The target is a bacterial thioesterase.

Target sequence: MAEPVLTYRGVVHPWHCDHMGHMNVMWYSGKFDEATWNLFAELGITADYLRSASRGMAAVEQHITYQRELFPGDTVTVHTELLEVRDKVLKARHTMRTGSGETAAVMILTAVHLDTGPRRATPMPPAVLKTARDLLPAA

Starting minibinder sequence: SLEHTSRLSADGIVRIEARDDAGNTLVLEVPLSSDYMVVVIEDENLTIQLVKRGDRVFTFVRRN

A model of the two together, with the target as the first chain:
Amino acid sequence: MAEPVLTYRGVVHPWHCDHMGHMNVMWYSGKFDEATWNLFAELGITADYLRSASRGMAAVEQHITYQRELFPGDTVTVHTELLEVRDKVLKARHTMRTGSGETAAVMILTAVHLDTGPRRATPMPPAVLKTARDLLPAA
Amino acid sequence: SLEHTSRLSADGIVRIEARDDAGNTLVLEVPLSSDYMVVVIEDENLTIQLVKRGDRVFTFVRRN
């Protein structure tokens, strides 16, 4: 059974918070965005691959639940599980946790692999698909 | 708790639905038409802000 991948580790900084002292929702999105790119890199979908092959990844659906506020100095991790792998589509769950292990936010992401020329969905390379399927939790 | 969904259609229209734990909802639906956009809507309970910079779209949702 594949385990969730650590895709982000960091700290809440004062400049990430609004004047009320809470982490701005923009920085939840920013940390999830970093986690997404680290997931892609784990699969072989690197910036170099995307540039050299004229490919892209588009987030076509996101569902985010915010459960706990974060404050300056809080440590944060994101762990990512793949939920579904299809030829052209990935679905993943990012779970953001506090340093004490409590869930702070969860994101369900649906991403599509694109040919950037015609802006059409196109199959991911076989090696990427194999890696992604190996990371899926056992059914 | 607070949650939202974001969905981008093939026609380039984004739909964002925000919901809090008291049952309040707010919906933003706009075409993504330029390299830079900022759209803000709010009612008495919720605010949705969409920021587009190039190909990146960011969504912010908060309780008022």
């Amino acid at each position: 059974m594949a385990e969730p991948v650590l895709t982000y580790r960091g700290v809440v900084h004062p400049w990430h918070c609004d004047h009320m002292g809470h982490m701005n929702v923009m920085w939840y999105s920013g940390k999830f965005d970093e986690a997404t790119w680290n997931l892609f890199a784990e699969l072989g979908i690197t910036a170099d691959y995307l540039r050299s092959a004229s490919r892209g990844m588009a987030a076509v659906e996101q569902h985010i639940t915010y459960q706990r506020e974060l404050f300056p100095g809080d440590t944060v991790t994101v762990h990512t599980e793949l939920l579904e792998v299809r030829d052209k589509v990935l679905k993943a769950r990012h779970t953001m946790r506090t340093g004490s292990g409590e869930t702070a936010a969860v994101m369900i992401l649906t991403a599509v692999h694109l040919d950037t020329g015609p802006r059409r969905a196109t199959p991911m390379p076989p090696a990427v698909l194999k890696t992604a399927r190996d990371l899926l939790p056992a059914a | 708790s607070l949650e939202h969904t974001s969905r981008l259609s093939a026609d380039g229209i984004v739909r964002i639905e925000a919901r809090d734990d008291a049952g309040n909802t707010l919906v933003l639906e706009v075409p993504l038409s330029s390299d830079y956009m900022v759209v803000v809507i709010e009612d008495e309970n919720l605010t949705i802000q969409l920021v587009k910079r190039g190909d990146r779209v960011f969504t912010f949702v908060r309780r008022n």

All structures and binding outcomes here come from computed predictions, and none has been measured.

Q: The starting design is the first baseline. What happens when the binder takes two replacements, glutamate 3 to tyrosine and phenylalanine 60 to leucine?

A: Predicted binding is reduced, so the baseline stays. The replacements remove a negative charge from the binder's first strand and an aromatic ring from its sixth. Neither design is placed reliably on the target, so contacts cannot explain the difference.

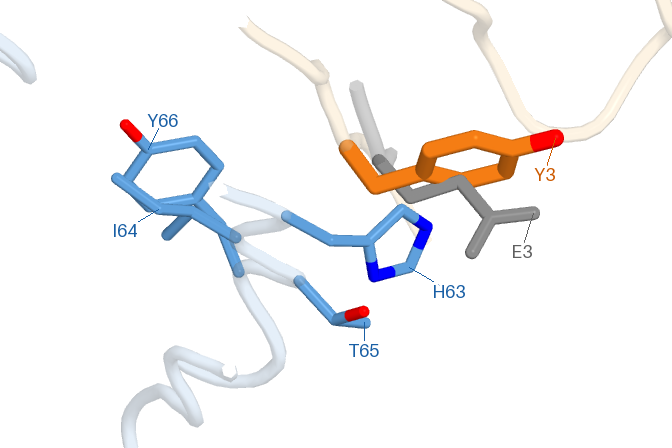
Binder glutamate 3 to tyrosine, with the old side chain in gray, the new one in orange, and target His63, Ile64, Thr65 and Tyr66 in blue. Dashes in these pictures mark polar contacts in a single prediction; only those that persist from model to model count as bonds in the text.

Q: How does the binder fare with glutamate 3 to lysine, arginine 7 to histidine and arginine 56 to tyrosine?

A: This variant is less likely to bind, by the model, and is dropped. It reverses one charge and largely removes another in the first strand, and loses a positive charge in the sixth. Its placement remains uncertain, and no single replacement can be blamed.

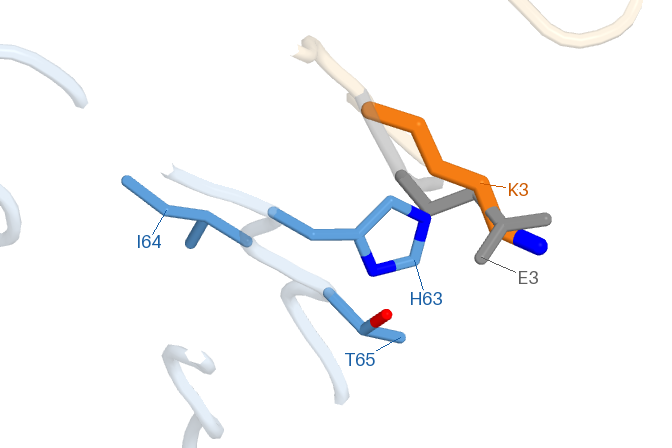
Binder glutamate 3 to lysine, with target His63, Ile64 and Thr65.

Q: What about histidine 4 to alanine in the binder's first strand, with arginine 56 to phenylalanine and phenylalanine 60 to leucine in its sixth?

A: Predicted binding is essentially unchanged. Nonpolar side chains take the place of two polar ones, yet the binder still has no well-defined position on the target. None of these replacements is kept.

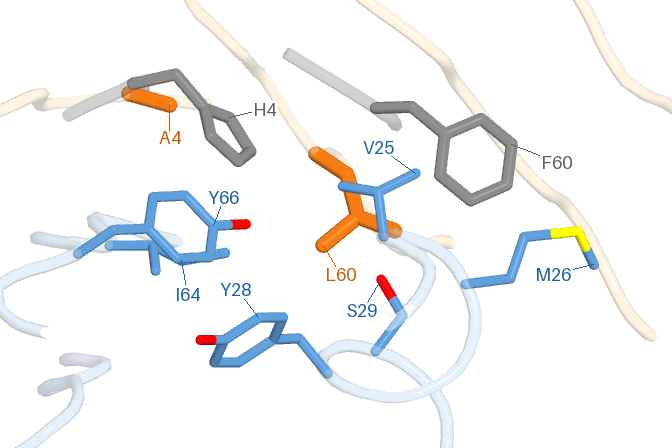
Binder phenylalanine 60 to leucine and histidine 4 to alanine, with target Val25, Met26, Tyr28, Ser29, Ile64 and Tyr66.

Q: What does leucine 2 to arginine do on its own?

A: It is predicted to diminish binding, so the binder keeps Leu2. A long, charged side chain replaces a hydrophobic one at the start of the first strand. With neither design docked convincingly, the structural reason is unknown.

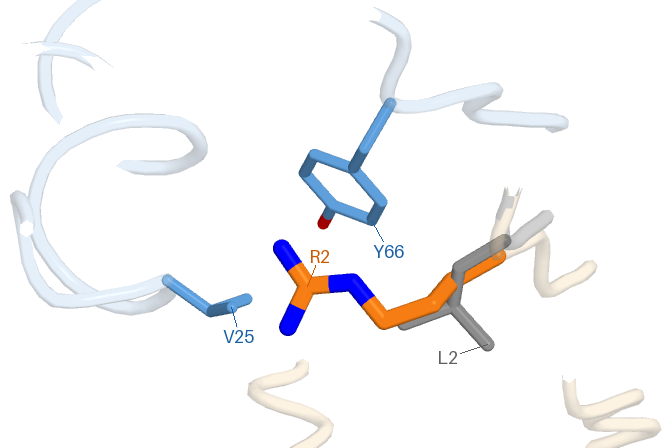
Binder leucine 2 to arginine, with target Val25 and Tyr66.

Q: And arginine 56 to leucine, in the binder's sixth strand?

A: Predicted binding is reduced, and Arg56 stays. Because this replacement comes alone, it suggests that arginine's charge or reach is useful here, although there is no dependable model of the complex to show how.

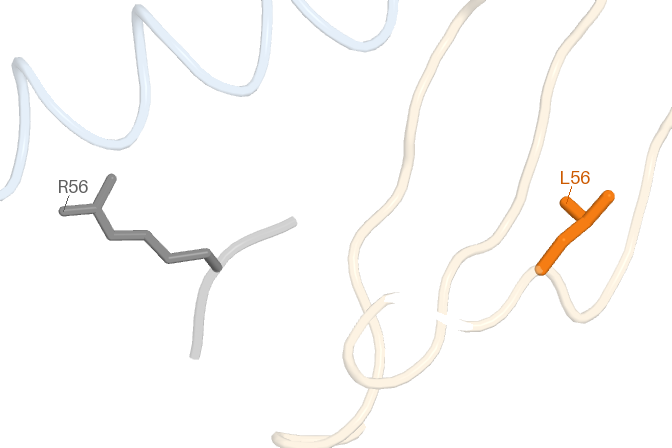
Binder arginine 56 to leucine, with the old binder laid onto the new pose and no target residue near enough to draw.

Q: What follows from leucine 2 to lysine together with serine 6 to glutamine?

A: The model makes this variant less likely to bind, and the starting design remains the baseline. Both replacements put long, polar side chains on the binder's first strand. The binding geometry is still unresolved, and their effects cannot be separated.

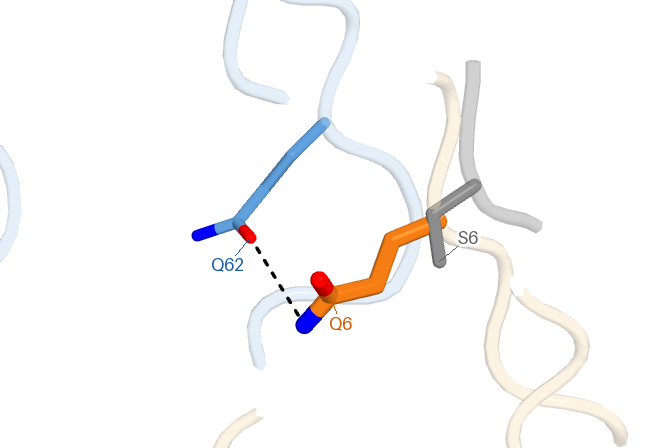
Binder serine 6 to glutamine, with target Gln62.

Q: What follows from serine 6 to leucine alone?

A: Predicted binding is improved, and this variant becomes the baseline. The binder now takes a definite position, with its first strand alongside a target strand and the backbone of its Leu6 hydrogen-bonded to the backbone of target Gln62.

That bond does not involve the side chain, so leucine's contribution may be indirect. One possibility is that it steadies the binder's strand in a shape suited to pairing.

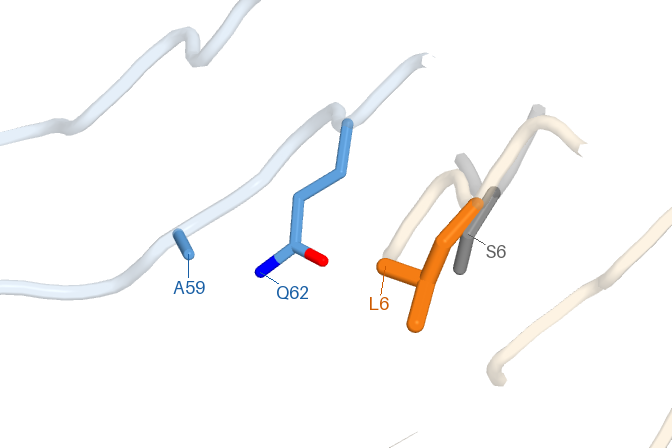
Binder serine 6 to leucine, with target Ala59 and Gln62.

Q: With Leu6 in the binder, what is the effect of histidine 4 to glutamate and valine 40 to glutamine?

A: Predicted binding stays about the same, and neither is carried forward. Like His4, binder Glu4 pairs its backbone with that of target Ile64, rests against Ile64 and Tyr66, and hydrogen-bonds to Tyr66. A different polar side chain can apparently do the same job. Binder position 40, in the fourth strand, makes no lasting contact with the target in either form.

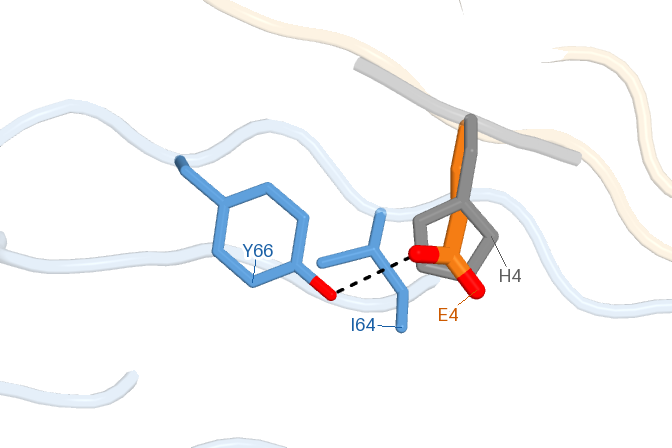
Binder histidine 4 to glutamate, with target Ile64 and Tyr66.

Q: How does the baseline respond to threonine 59 to phenylalanine, in its sixth strand?

A: Predicted binding is sharply reduced, so Thr59 is retained. Binder Thr59 has a backbone hydrogen bond with target Ser29, whereas the variant can no longer be placed with confidence. The much larger ring may be hard to accommodate among the side chains of this baseline.

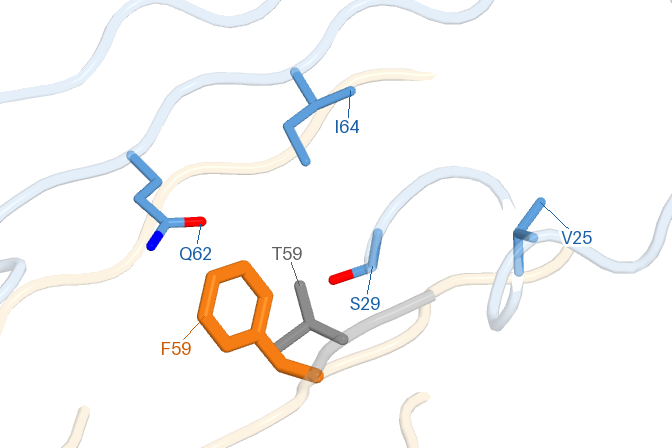
Binder threonine 59 to phenylalanine, with target Val25, Ser29, Gln62 and Ile64.

Q: What comes of combining histidine 4 to leucine with threonine 59 to valine?

A: The pair is predicted to diminish binding greatly and is discarded. The binder loses its defined position on the target. Leucine's side chain cannot hydrogen-bond to target Tyr66 as histidine's can, and valine keeps threonine's branched shape but lacks its hydroxyl. Either replacement, or both, could be responsible.

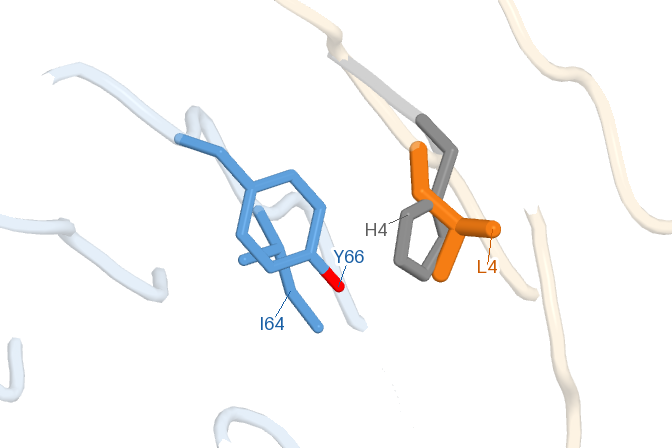
Binder histidine 4 to leucine, with target Ile64 and Tyr66.

Q: What comes of combining histidine 4 to asparagine with glutamine 49 to phenylalanine?

A: The pair is predicted to boost binding, and both enter the baseline. Binder Asn4 keeps the backbone pairing with target Ile64 and the hydrogen bond and packing with Tyr66, though it no longer packs against Ile64.

In the binder's fifth strand, Gln49 only grazes target Val25, while Phe49 sits against it. Covering this hydrophobic helix residue with a ring plausibly helps, but neither replacement is tested alone.

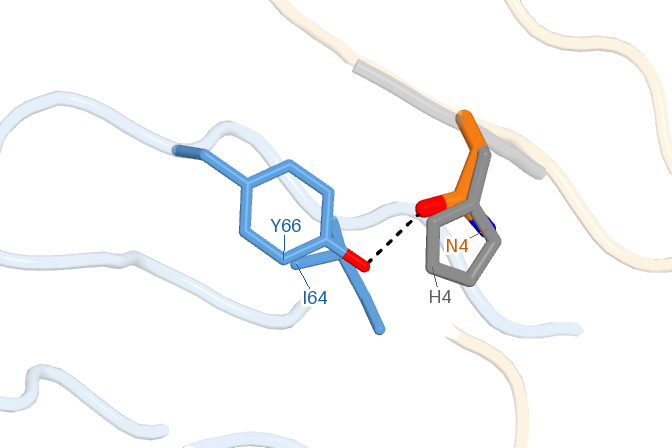
Binder histidine 4 to asparagine, with target Ile64 and Tyr66.

Q: From this baseline, what does asparagine 4 to valine do?

A: By the model, the variant is far less likely to bind, so Asn4 stays. Binder Asn4 hydrogen-bonds to target Ile64 and Tyr66, but with valine no reliable complex emerges. Valine generally suits strands, which makes the missing polar group a likelier cause. Histidine, glutamate and asparagine all bond to Tyr66, while none of the variants with alanine, leucine or valine here docks clearly.

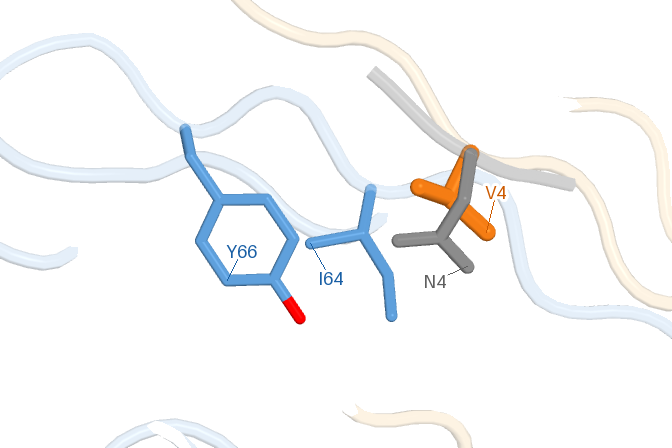
Binder asparagine 4 to valine, with target Ile64 and Tyr66.

Q: What is the result of valine 38 to threonine, valine 57 to isoleucine and phenylalanine 60 to arginine together?

A: Predicted binding is improved, and all three join the baseline. In the binder's fourth strand, Thr38 lies against the target's loop residue His22, whereas Val38 only brushes target His19. In the sixth, Ile57 gives up Val57's backbone hydrogen bond to target Gln62 and just reaches Ser29.

Binder Arg60 preserves Phe60's packing against target Asn24, Val25, Tyr28 and Tyr66, and adds a hydrogen bond to the Asn24 backbone. Arginine can do both because it has a long hydrocarbon stem and a polar tip. Binder Val51 and Phe58 also gain contact with target Val25, so the benefit may be spread over several positions.

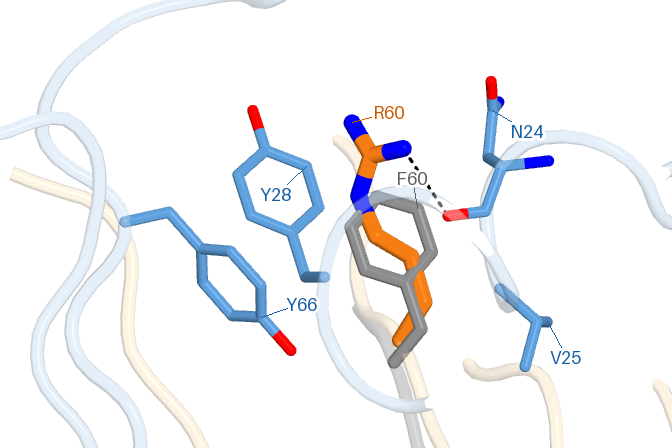
Binder phenylalanine 60 to arginine, with target Asn24, Val25, Tyr28 and Tyr66.

Q: How does the current baseline respond to threonine 59 to phenylalanine?

A: The variant is more likely to bind, by the model, and becomes the baseline. Binder Phe59 keeps the backbone hydrogen bond to target Ser29 and adds packing against Gln62 and Ile64, linking the target's helix and strand. Binder Thr5 also comes to rest on target Glu61.

This same replacement sharply reduces predicted binding in the earlier baseline. The intervening replacements at binder positions 4, 38, 49, 57 and 60 presumably let the ring fit, although which of them matters is unknown.

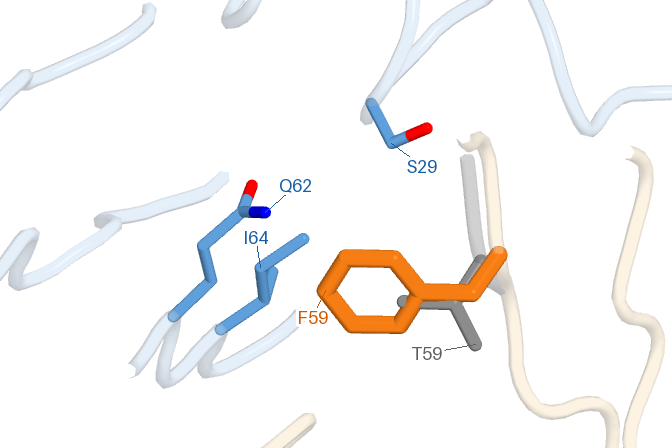
Binder threonine 59 to phenylalanine, with target Ser29, Gln62 and Ile64.

Q: What happens with arginine 60 to tryptophan?

A: Predicted binding is greatly reduced, and Arg60 is kept. In the baseline, binder Arg60 lies against target Asn24, Tyr28 and Tyr66, but Trp60 meets Val25 and Met26 instead. Binder Phe49 also loses target His22 and Val25, and binder Thr5 loses target Glu61. The broad, rigid indole seems not to fit where arginine or phenylalanine does, disturbing the wider interface.

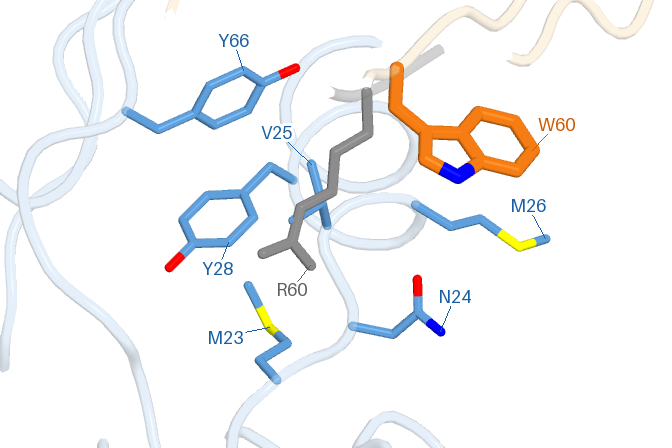
Binder arginine 60 to tryptophan, with target Met23, Asn24, Val25, Met26, Tyr28 and Tyr66.

Q: How does the binder fare with leucine 2 to glutamine and phenylalanine 58 to glutamine?

A: These replacements are predicted to diminish binding severely, and the baseline stands. Binder Leu2 pairs backbones with target Tyr66 and leans on it, while binder Phe58 covers Met26, Ser29, Gly30 and Asp33 on the target's helix. With the glutamines, the binder's placement becomes uncertain. Lost hydrophobic packing is a reasonable explanation, though each position's share is unknown.

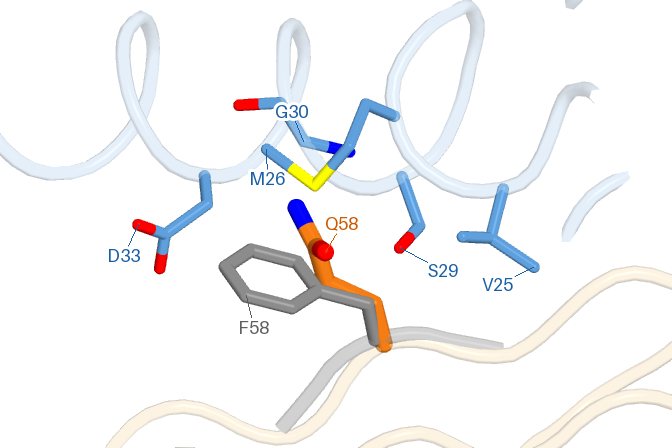
Binder phenylalanine 58 to glutamine, with the variant laid onto the earlier design's pose beside target Val25, Met26, Ser29, Gly30 and Asp33.

The best design overall carries serine 6 to leucine, histidine 4 to asparagine, glutamine 49 to phenylalanine, valine 38 to threonine, valine 57 to isoleucine, phenylalanine 60 to arginine and threonine 59 to phenylalanine. Its predicted binding is greatly improved over the start, and its interface is modelled with confidence.

Final sequence: SLENTLRLSADGIVRIEARDDAGNTLVLEVPLSSDYMTVVIEDENLTIFLVKRGDRIFFRVRRN

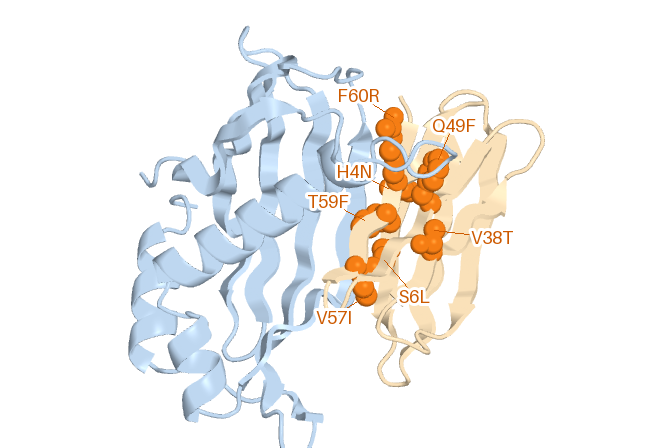
The whole final complex, with the target in pale blue, the binder in pale orange and the side chains that differ from the start as orange spheres.

Against this target, the predictions favor a binder that pairs strand to strand, with the backbones of binder residues 2, 4, 6 and 8 bonded to target Tyr66, Ile64, Gln62 and Val60, respectively. They favor leucine at binder positions 2 and 6, and at position 4 a polar side chain, such as asparagine, that can hydrogen-bond to target Tyr66. Between these, binder Glu3 hydrogen-bonds to target His63, Thr5 rests on target Glu61 and His63, and Arg7 forms a salt bridge with target Glu61.

Around the target's helix and neighboring loop, the favored design supplies aromatic rings: binder Phe49 on target His22 and Val25, Phe58 over target Gly30 and its neighbors, and Phe59 reaching across to target Gln62 and Ile64. Binder Thr38 adds contact with target His22. Arginines flank the rings of the sixth strand, with binder Arg56 forming a salt bridge to target Asp33 and lying against Trp37, and binder Arg60 fitting among target Asn24, Tyr28 and Tyr66.

The predictions argue against a nonpolar side chain at binder position 4, tryptophan at 60, and glutamine at 2 and 58 together. They favor phenylalanine at 59 only after other replacements are in place, so a bulky side chain rejected in one baseline can be worth trying again in another.